Tuning an antibody against a plant profilin

The target, a profilin from the malvids: MLIAFLFHLFQFKADEITGIMNDFNEPGTLAPTGLYLGGTKYMVIQGEPGAVIRGKKGPGGVTVKKTSMALIIGIYDEPMTPGQCNMIVERLGDYLMEQGL

The starting antibody Fv: VH: QVQLQESGPGLVKPSQTLSLSCTVSGGSISGPYDVWSWIRQYPGKGLEWIGYILYSGKTDYNPSLKSRITISQHTSENQFSLKLNSVTVADTAVYYCARSGSDYEEDSWKEIWGQGTMVTVSS VL: QSVLTQPPSASGSPGQSVTISCTGTSSDIGDDDFVSWYQHHPGKAPKLIISEFDIRPSGVPDRFSGSKSGNTASLTVSGLQAEDEAEYYCSSFAKDIYLVFGGGTKLTVL

The predicted pose of the binder on its target:
Amino acid sequence: MLIAFLFHLFQFKADEITGIMNDFNEPGTLAPTGLYLGGTKYMVIQGEPGAVIRGKKGPGGVTVKKTSMALIIGIYDEPMTPGQCNMIVERLGDYLMEQGL
Amino acid sequence: QVQLQESGPGLVKPSQTLSLSCTVSGGSISGPYDVWSWIRQYPGKGLEWIGYILYSGKTDYNPSLKSRITISQHTSENQFSLKLNSVTVADTAVYYCARSGSDYEEDSWKEIWGQGTMVTVSS
Amino acid sequence: QSVLTQPPSASGSPGQSVTISCTGTSSDIGDDDFVSWYQHHPGKAPKLIISEFDIRPSGVPDRFSGSKSGNTASLTVSGLQAEDEAEYYCSSFAKDIYLVFGGGTKLTVL
């Protein structure tokens, strides 16, 4: 329930979320194709295989953290840095996993 | 620093199989987000992407060459290879291997190419 | 198969600027594609000099710059020096093919 609801946000298409989940199951599959969110393509930068996928497009980017029950997606642009986005998203994801989520 | 070096025969006869190896040093073929490619440059023409392999073993090939290509990884030797079947003079080219990607602890994109190896297809 | 179009040659005198174009379809150089530029001296490895249209990797002189307008990416080499004489290729990380290359431009420094 929770995972399916979060994946169907207005800006995110089902095939984009499927691509992300496939990469979590078989890390690296998005590297040669790109990570798409809301129709925007990001060049994949390695995060933590199976747990975190990171992408960039110019000065902006995305952090995707997988937990047991959810995907946590942060999309940033200037003035936020990649490190700030990674820290927020990944720490929230780690907290949820500690709670069994 | 990661370095790549192509090796294989410089001369191959028509109809034979071209076999090349790319040896990786200063790093390993272990990052799932790295894309390991073969690219060639035909004399007097531009560059042509041949195909890639991922650490998982997943491959994809240029459609114009797909029926003749096999790319394989040999992780215990820190190598990946290209086989191109049924070569003709049109396959005479400089062949490059390349790594594209980033390391886990770095937020930067990297591309590293070998120096290339000339392969001539001639009787 | 998609092909990026580059002029086959370009030239300039030392100290001048030269711009090399790379034109594709909207599927090869569109809003969701990333263009790179490579400098290639014969007998050596191609060297990435521009990524993502205008990002210079560390160690690349700032006289190399990139830009995009519509379906055309451009590489500008300012303050030309003799060692800039090389072949220059554009590539695109496109939707349907991992890498699409241009035909290359031979830059001659007069």

The site spans a profilin loop around Pro32, a strand from Lys41 to Gln46, and nearby Lys56 and Lys57, mixing greasy surface with positive charge. Antibody residues carry HC or LC, for heavy or light chain, and unprefixed residues belong to the target. Numbering runs sequentially along each chain. Every structure here, and every verdict on binding, comes from computation rather than measurement.

The first trial pairs HC Tyr33Asp with HC Tyr104Arg. HC Tyr33 hydrogen-bonds to Asp23 and lies across Gly28, Val44, Gln46 and Pro49, while HC Tyr104 touches Gln46 and Gly47. The complex shows impaired predicted binding. The arginine finds a salt bridge to Glu48, but the aspartate only grazes the target, probably too short to replace the ring.

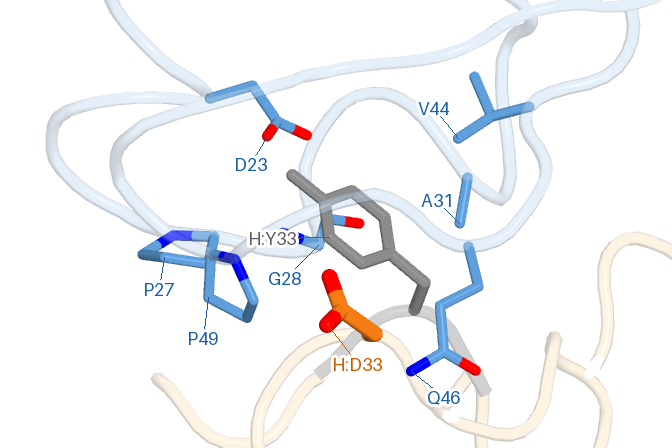
HC Tyr33Asp near Asp23, Val44 and Gln46, with the old side chain gray, the new one orange and target residues blue. Each close-up shows one of several predicted models, with close polar atoms joined by dashes; the description keeps to bonds found in a majority of the models.

Still from the starting design, the next trial makes HC Tyr104Phe, beside Gln46 and Gly47, and LC Glu52Leu. That glutamate touches Met43, salt-bridges Lys56 and hydrogen-bonds to the Gly58 backbone. Predicted affinity goes down. The phenylalanine meets Gln46 and Arg54, while the leucine keeps only Met43. Losing the glutamate's polar bonds is a plausible cost.

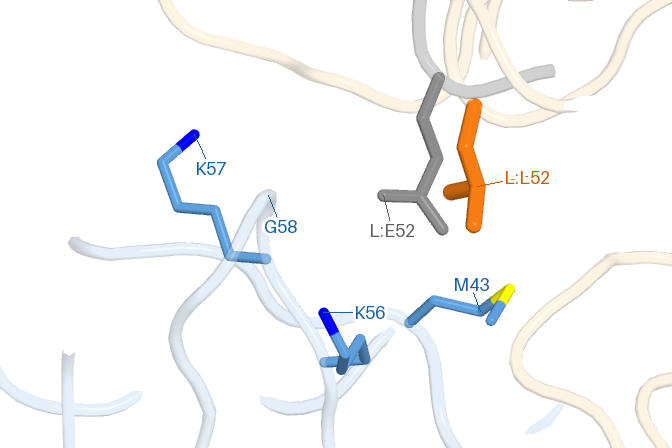
LC Glu52Leu with Met43, Lys56 and Gly58.

HC Tyr33Asp returns, again replacing the ring by Asp23, now with HC Ser102Gly. The serine touches Ile45 and hydrogen-bonds to the Gln46 backbone. Against the starting design, the computed outcome is a loss. Both new residues merely skim the surface, suggesting that these smaller replacements leave it poorly covered.

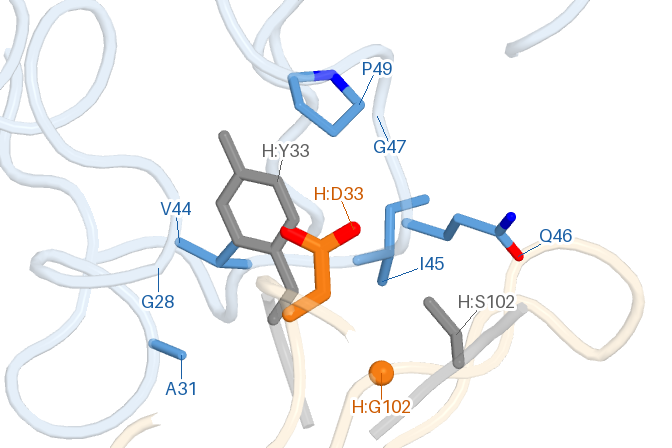
HC Tyr33Asp and HC Ser102Gly with Val44, Ile45 and Gln46.

Next come LC Phe93Leu and LC Tyr98Pro. The phenylalanine nestles against Pro32, Thr33, Gly34 and Lys41, and the tyrosine also rests on Pro32. The swaps severely compromise predicted affinity. Leucine retains Pro32 and a backbone hydrogen bond to Lys41, but the proline makes no lasting contact. Aromatic faces stack well against proline, so Pro32 has probably lost useful partners.

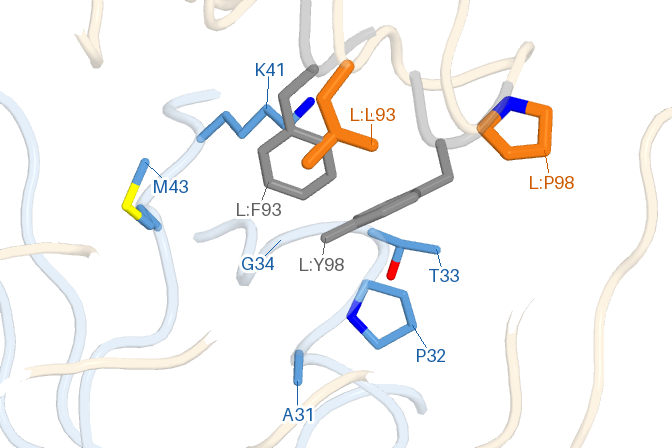
LC Phe93Leu and LC Tyr98Pro with Pro32, Thr33, Gly34 and Lys41.

Another trial combines HC Lys58Ser, at a residue that brushes Thr29, with LC Phe93Tyr, between Pro32 and Lys41. In the model, this appears to impair binding greatly. The serine hydrogen-bonds to Glu26, but the tyrosine loses its hold on the target. The spot may be too snug for an added hydroxyl.

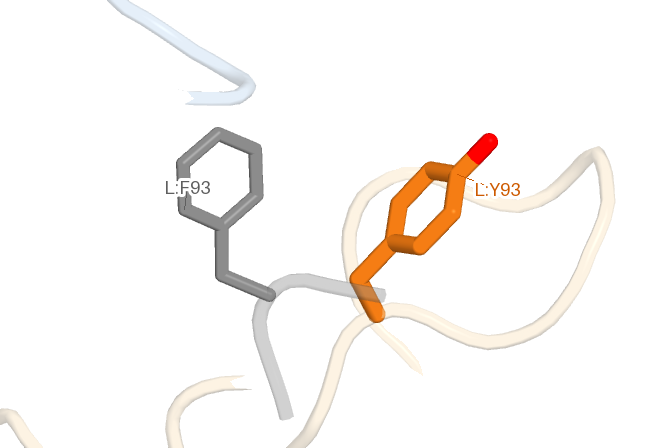
LC Phe93Tyr, with the old binder overlaid on the new pose and no target residue near enough to draw.

The next swaps are HC Pro32Tyr and HC Tyr104Ala. The proline touches Pro27 and Pro49, and the tyrosine Gln46 and Gly47. The complex shows improved predicted binding, and both swaps carry forward into the best design so far. The new tyrosine meets the same prolines, perhaps with a broader face, while the alanine hardly reaches Gln46. A ring at HC 104 seems dispensable, though neither swap can claim the gain alone.

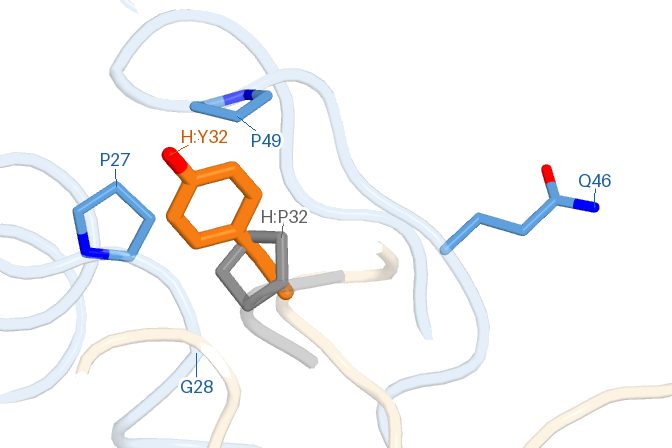
HC Pro32Tyr with Pro27 and Pro49.

On that background come LC Asp31Ile and LC Asp32Tyr, replacing acids that graze Lys57 and touch Lys41, respectively. Predicted affinity falls. The isoleucine finds no stable partner, and the tyrosine lies against Tyr36 and Lys41. The added contact probably fails to repay removing negative charge beside lysines.

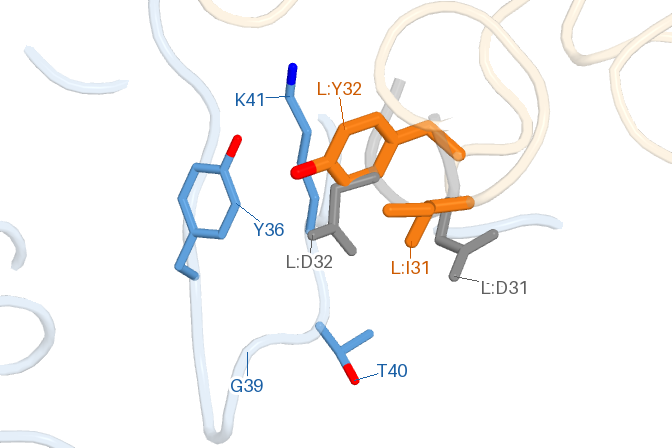
LC Asp32Tyr and LC Asp31Ile with Tyr36 and Lys41.

HC Tyr32His changes the ring against Pro27 and Pro49, and LC Phe34Trp the ring against Lys41, Tyr42, Met43 and Lys57. Relative to the best design so far, the modelled result is a loss. Histidine keeps both prolines, but tryptophan loses Lys57, and HC Tyr33 lets go of Asp23. The bulkier ring may shift how the antibody sits.

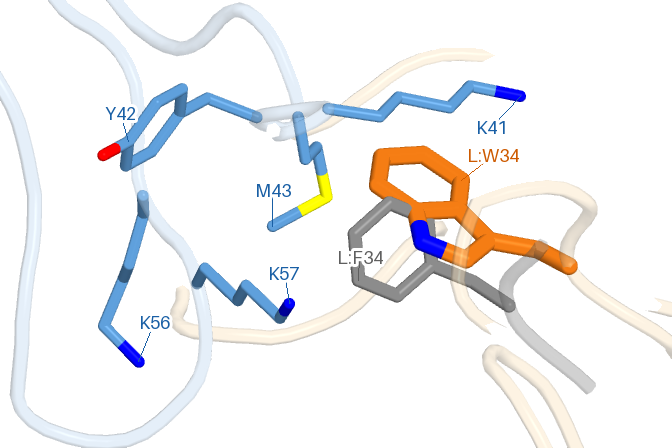
LC Phe34Trp with Lys41, Tyr42, Met43 and Lys57.

The following trial makes LC Asp33Gln, at the edge of Lys41, and LC Phe93Glu, between Lys41 and the Pro32 loop. These swaps compromise predicted affinity. Glutamine makes no settled contact, and glutamate forms a salt bridge to Lys41 but abandons the loop. Charge pairing seems a poor substitute for the ring's fit.

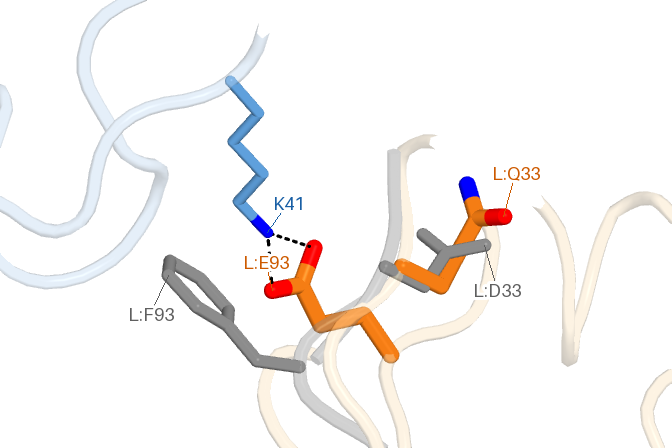
LC Phe93Glu and LC Asp33Gln with Lys41, the old binder overlaid on the new pose.

LC Phe93Lys puts the opposite charge at that spot, alongside HC Asp107Asn, whose aspartate skims Ile45, Gln46, Lys56 and Pro82. The pair appears to impair modelled binding. Asparagine settles against Lys56, while the new lysine finds no footing. It lacks the flat face that likely suits the loop, and Lys41 may repel it.

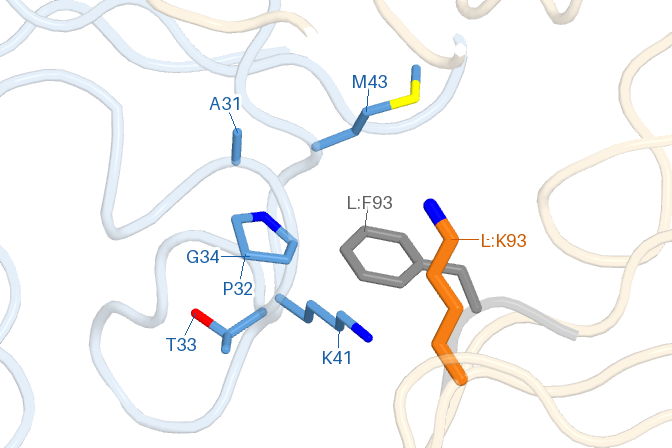
LC Phe93Lys with Pro32, Thr33, Gly34 and Lys41.

HC Tyr52Asn replaces a ring resting on Pro32, and LC Asp33Asn neutralizes an acid grazing Lys41. The complex shows severely impaired predicted binding. The model cannot place the antibody reliably, so there are no contacts to interpret. Uncovering Pro32 is one possible cause.

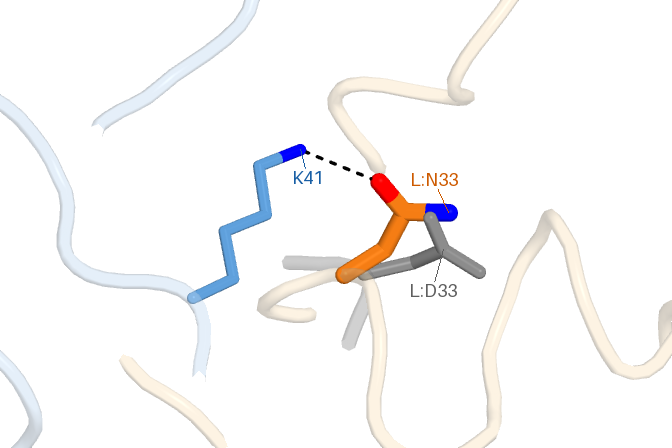
LC Asp33Asn with Lys41.

HC Tyr32Pro restores the original residue beside Pro27 and Pro49, while LC Phe93Glu again replaces the ring on the Pro32 loop. Predicted affinity drops sharply. The proline retains only Pro49, the glutamate only a salt bridge to Lys41, and HC Tyr33 loses Asp23. Giving up both rings probably loosens separate parts of the interface.

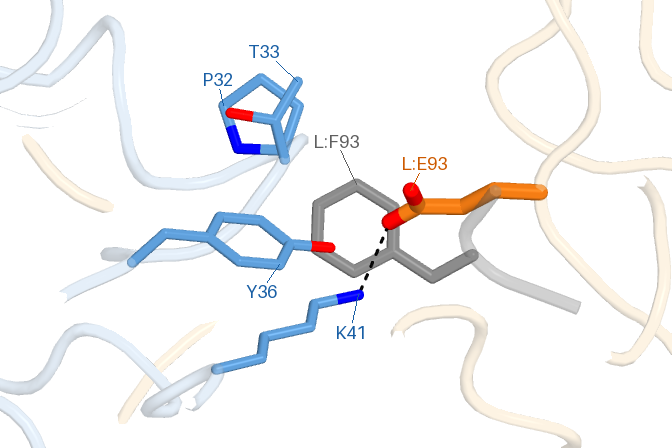
LC Phe93Glu with Pro32, Thr33, Tyr36 and Lys41, the old binder overlaid on the new pose.

Next are HC Ser102Leu and LC Tyr98Leu. The serine now hydrogen-bonds to the Ile45 backbone, and the tyrosine touches Pro32. Compared with the best design so far, the computed outcome is a heavy loss. HC Leu102 meets Ile45 and Gln46 but has no hydroxyl to offer, and LC Leu98 falls away from Pro32. Either could be responsible.

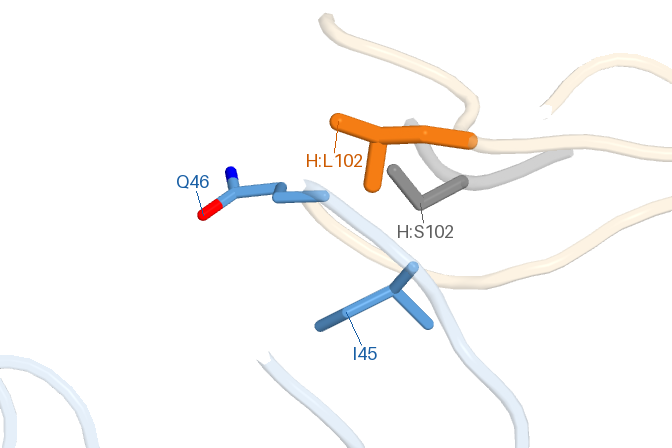
HC Ser102Leu with Ile45 and Gln46.

HC Tyr32Pro and LC Tyr98Pro together replace the rings facing Pro27 and Pro49 on one side and Pro32 on the other. The swaps badly compromise predicted affinity. HC Pro32 keeps both neighbours, but LC Pro98 only brushes its partner. This fits the earlier hints that the target's Pro32 prefers aromatic cover.

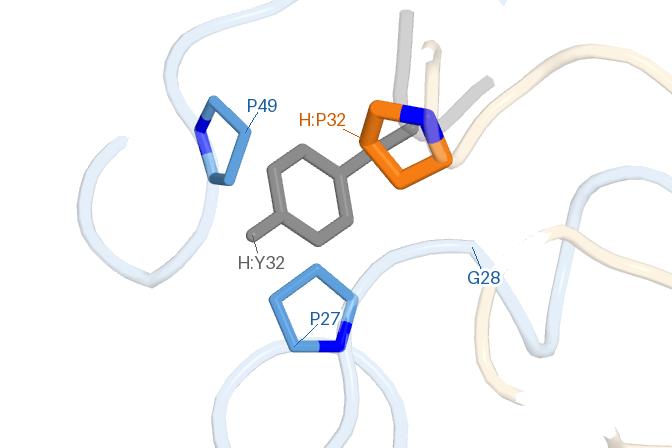
HC Tyr32Pro with Pro27, Gly28 and Pro49.

HC Tyr32Arg varies the residue against Pro27 and Pro49 again, with LC Asp32Thr beside Lys41. The combination appears to impair predicted binding substantially. Arginine still reaches both prolines, but threonine scarcely meets Lys41, and HC Tyr33 loses Asp23. The missing acid may matter, as may trading a rigid ring for a flexible chain.

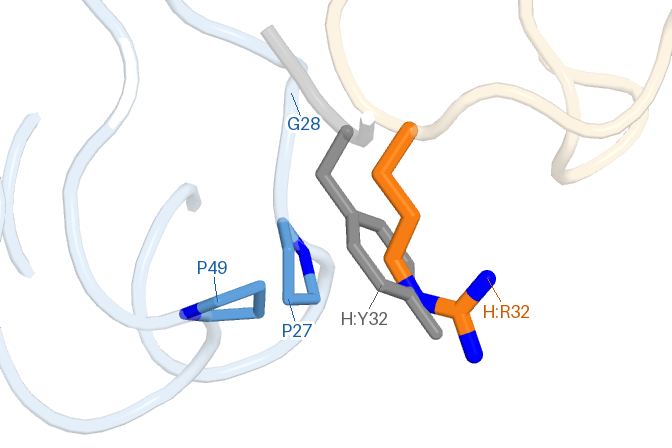
HC Tyr32Arg with Pro27, Gly28 and Pro49.

LC Asp32Phe replaces that same acid beside Lys41, and LC Phe34Gln the ring spanning Lys41, Tyr42, Met43 and Lys57. The complex shows much weaker predicted binding. The new phenylalanine turns to Tyr36, and the glutamine only skims Tyr36 and Lys41. Relocating the ring apparently cannot make up for leaving the Met43 patch.

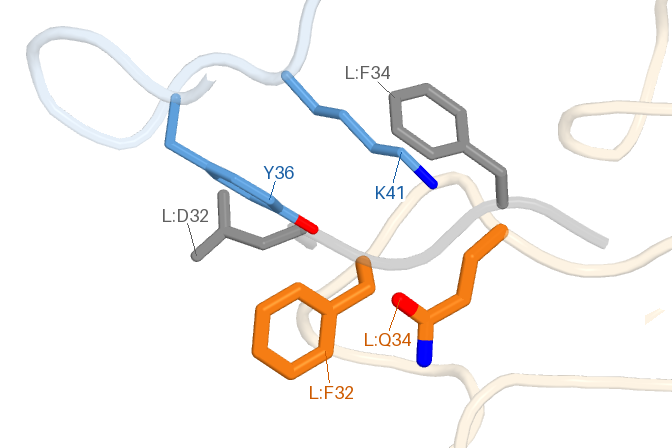
LC Phe34Gln and LC Asp32Phe with Tyr36 and Lys41, the old binder overlaid on the new pose.

HC Asp107Tyr changes the residue loosely facing Ile45, Gln46, Lys56 and Pro82, and LC Ile55Glu changes one with no regular target contact. Predicted affinity goes up, and both swaps join the best design so far. The tyrosine now sits firmly against those neighbours, the glutamate salt-bridges Lys56, and LC Asp33 pairs with Lys41. Better filling and better charge matching may both contribute.

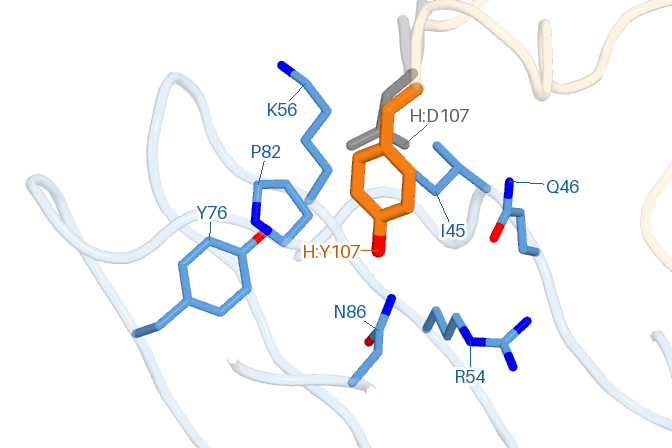
HC Asp107Tyr with Ile45, Gln46, Lys56 and Pro82.

HC Ser100Arg lengthens a residue that stays clear of the target, and LC Asp32Glu one that now touches Lys41 and salt-bridges Lys57. Against the best design so far, the modelled outcome is a gain, and both are kept. Arginine reaches Met43. Glutamate preserves the Lys57 bridge while touching Thr40 and hydrogen-bonding to the Lys41 backbone. Extra reach likely helps, even though LC Glu52 loses Met43 and its bridge to Lys56.

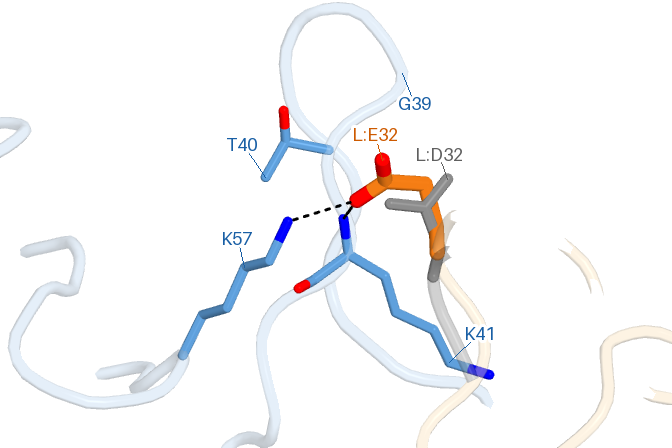
LC Asp32Glu with Thr40, Lys41 and Lys57.

That design is the best overall, with a confidently modelled interface and predicted binding far better than the start. It carries HC Pro32Tyr, HC Ser100Arg, HC Tyr104Ala, HC Asp107Tyr, LC Asp32Glu and LC Ile55Glu.

The final sequence: VH: QVQLQESGPGLVKPSQTLSLSCTVSGGSISGYYDVWSWIRQYPGKGLEWIGYILYSGKTDYNPSLKSRITISQHTSENQFSLKLNSVTVADTAVYYCARRGSDAEEYSWKEIWGQGTMVTVSS VL: QSVLTQPPSASGSPGQSVTISCTGTSSDIGDEDFVSWYQHHPGKAPKLIISEFDERPSGVPDRFSGSKSGNTASLTVSGLQAEDEAEYYCSSFAKDIYLVFGGGTKLTVL

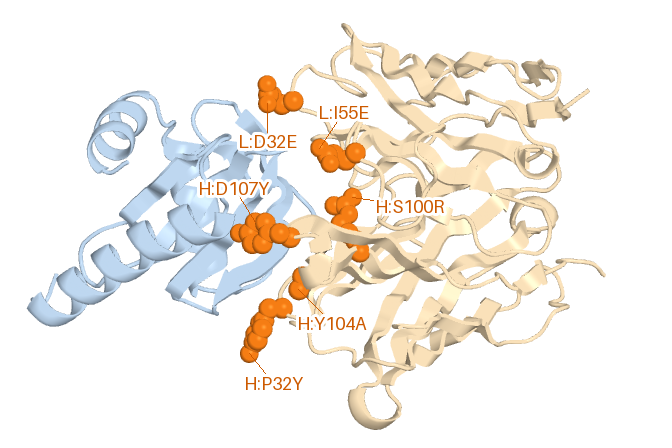
The final complex, target pale blue and antibody pale orange, with side chains that differ from the start as orange spheres.

Since every trial changes a pair of residues, lessons about single positions remain inferences. Above all, the predictions favor aromatic rings on this target's prolines and nonpolar patches. LC Phe93, LC Tyr98 and HC Tyr52 surround Pro32, HC Tyr32 covers Pro27 and Pro49, and HC Tyr33 spans Val44 and Gln46 while bonding to Asp23. LC Phe34, HC Trp109 and HC Arg100 meet Met43, and HC Tyr107 fills the space by Ile45 and Pro82.

Near Lys41, Lys56 and Lys57, the predictions favor acids at LC 32, 33, 52 and 55, although the LC Glu55 salt bridge is not among the final model's contacts. HC 102 fares best as serine, and HC 104 can be small. They disfavor neutralizing those acids, trading the central rings for smaller or charged side chains, even to gain a salt bridge, and enlarging LC Phe34 or LC Phe93.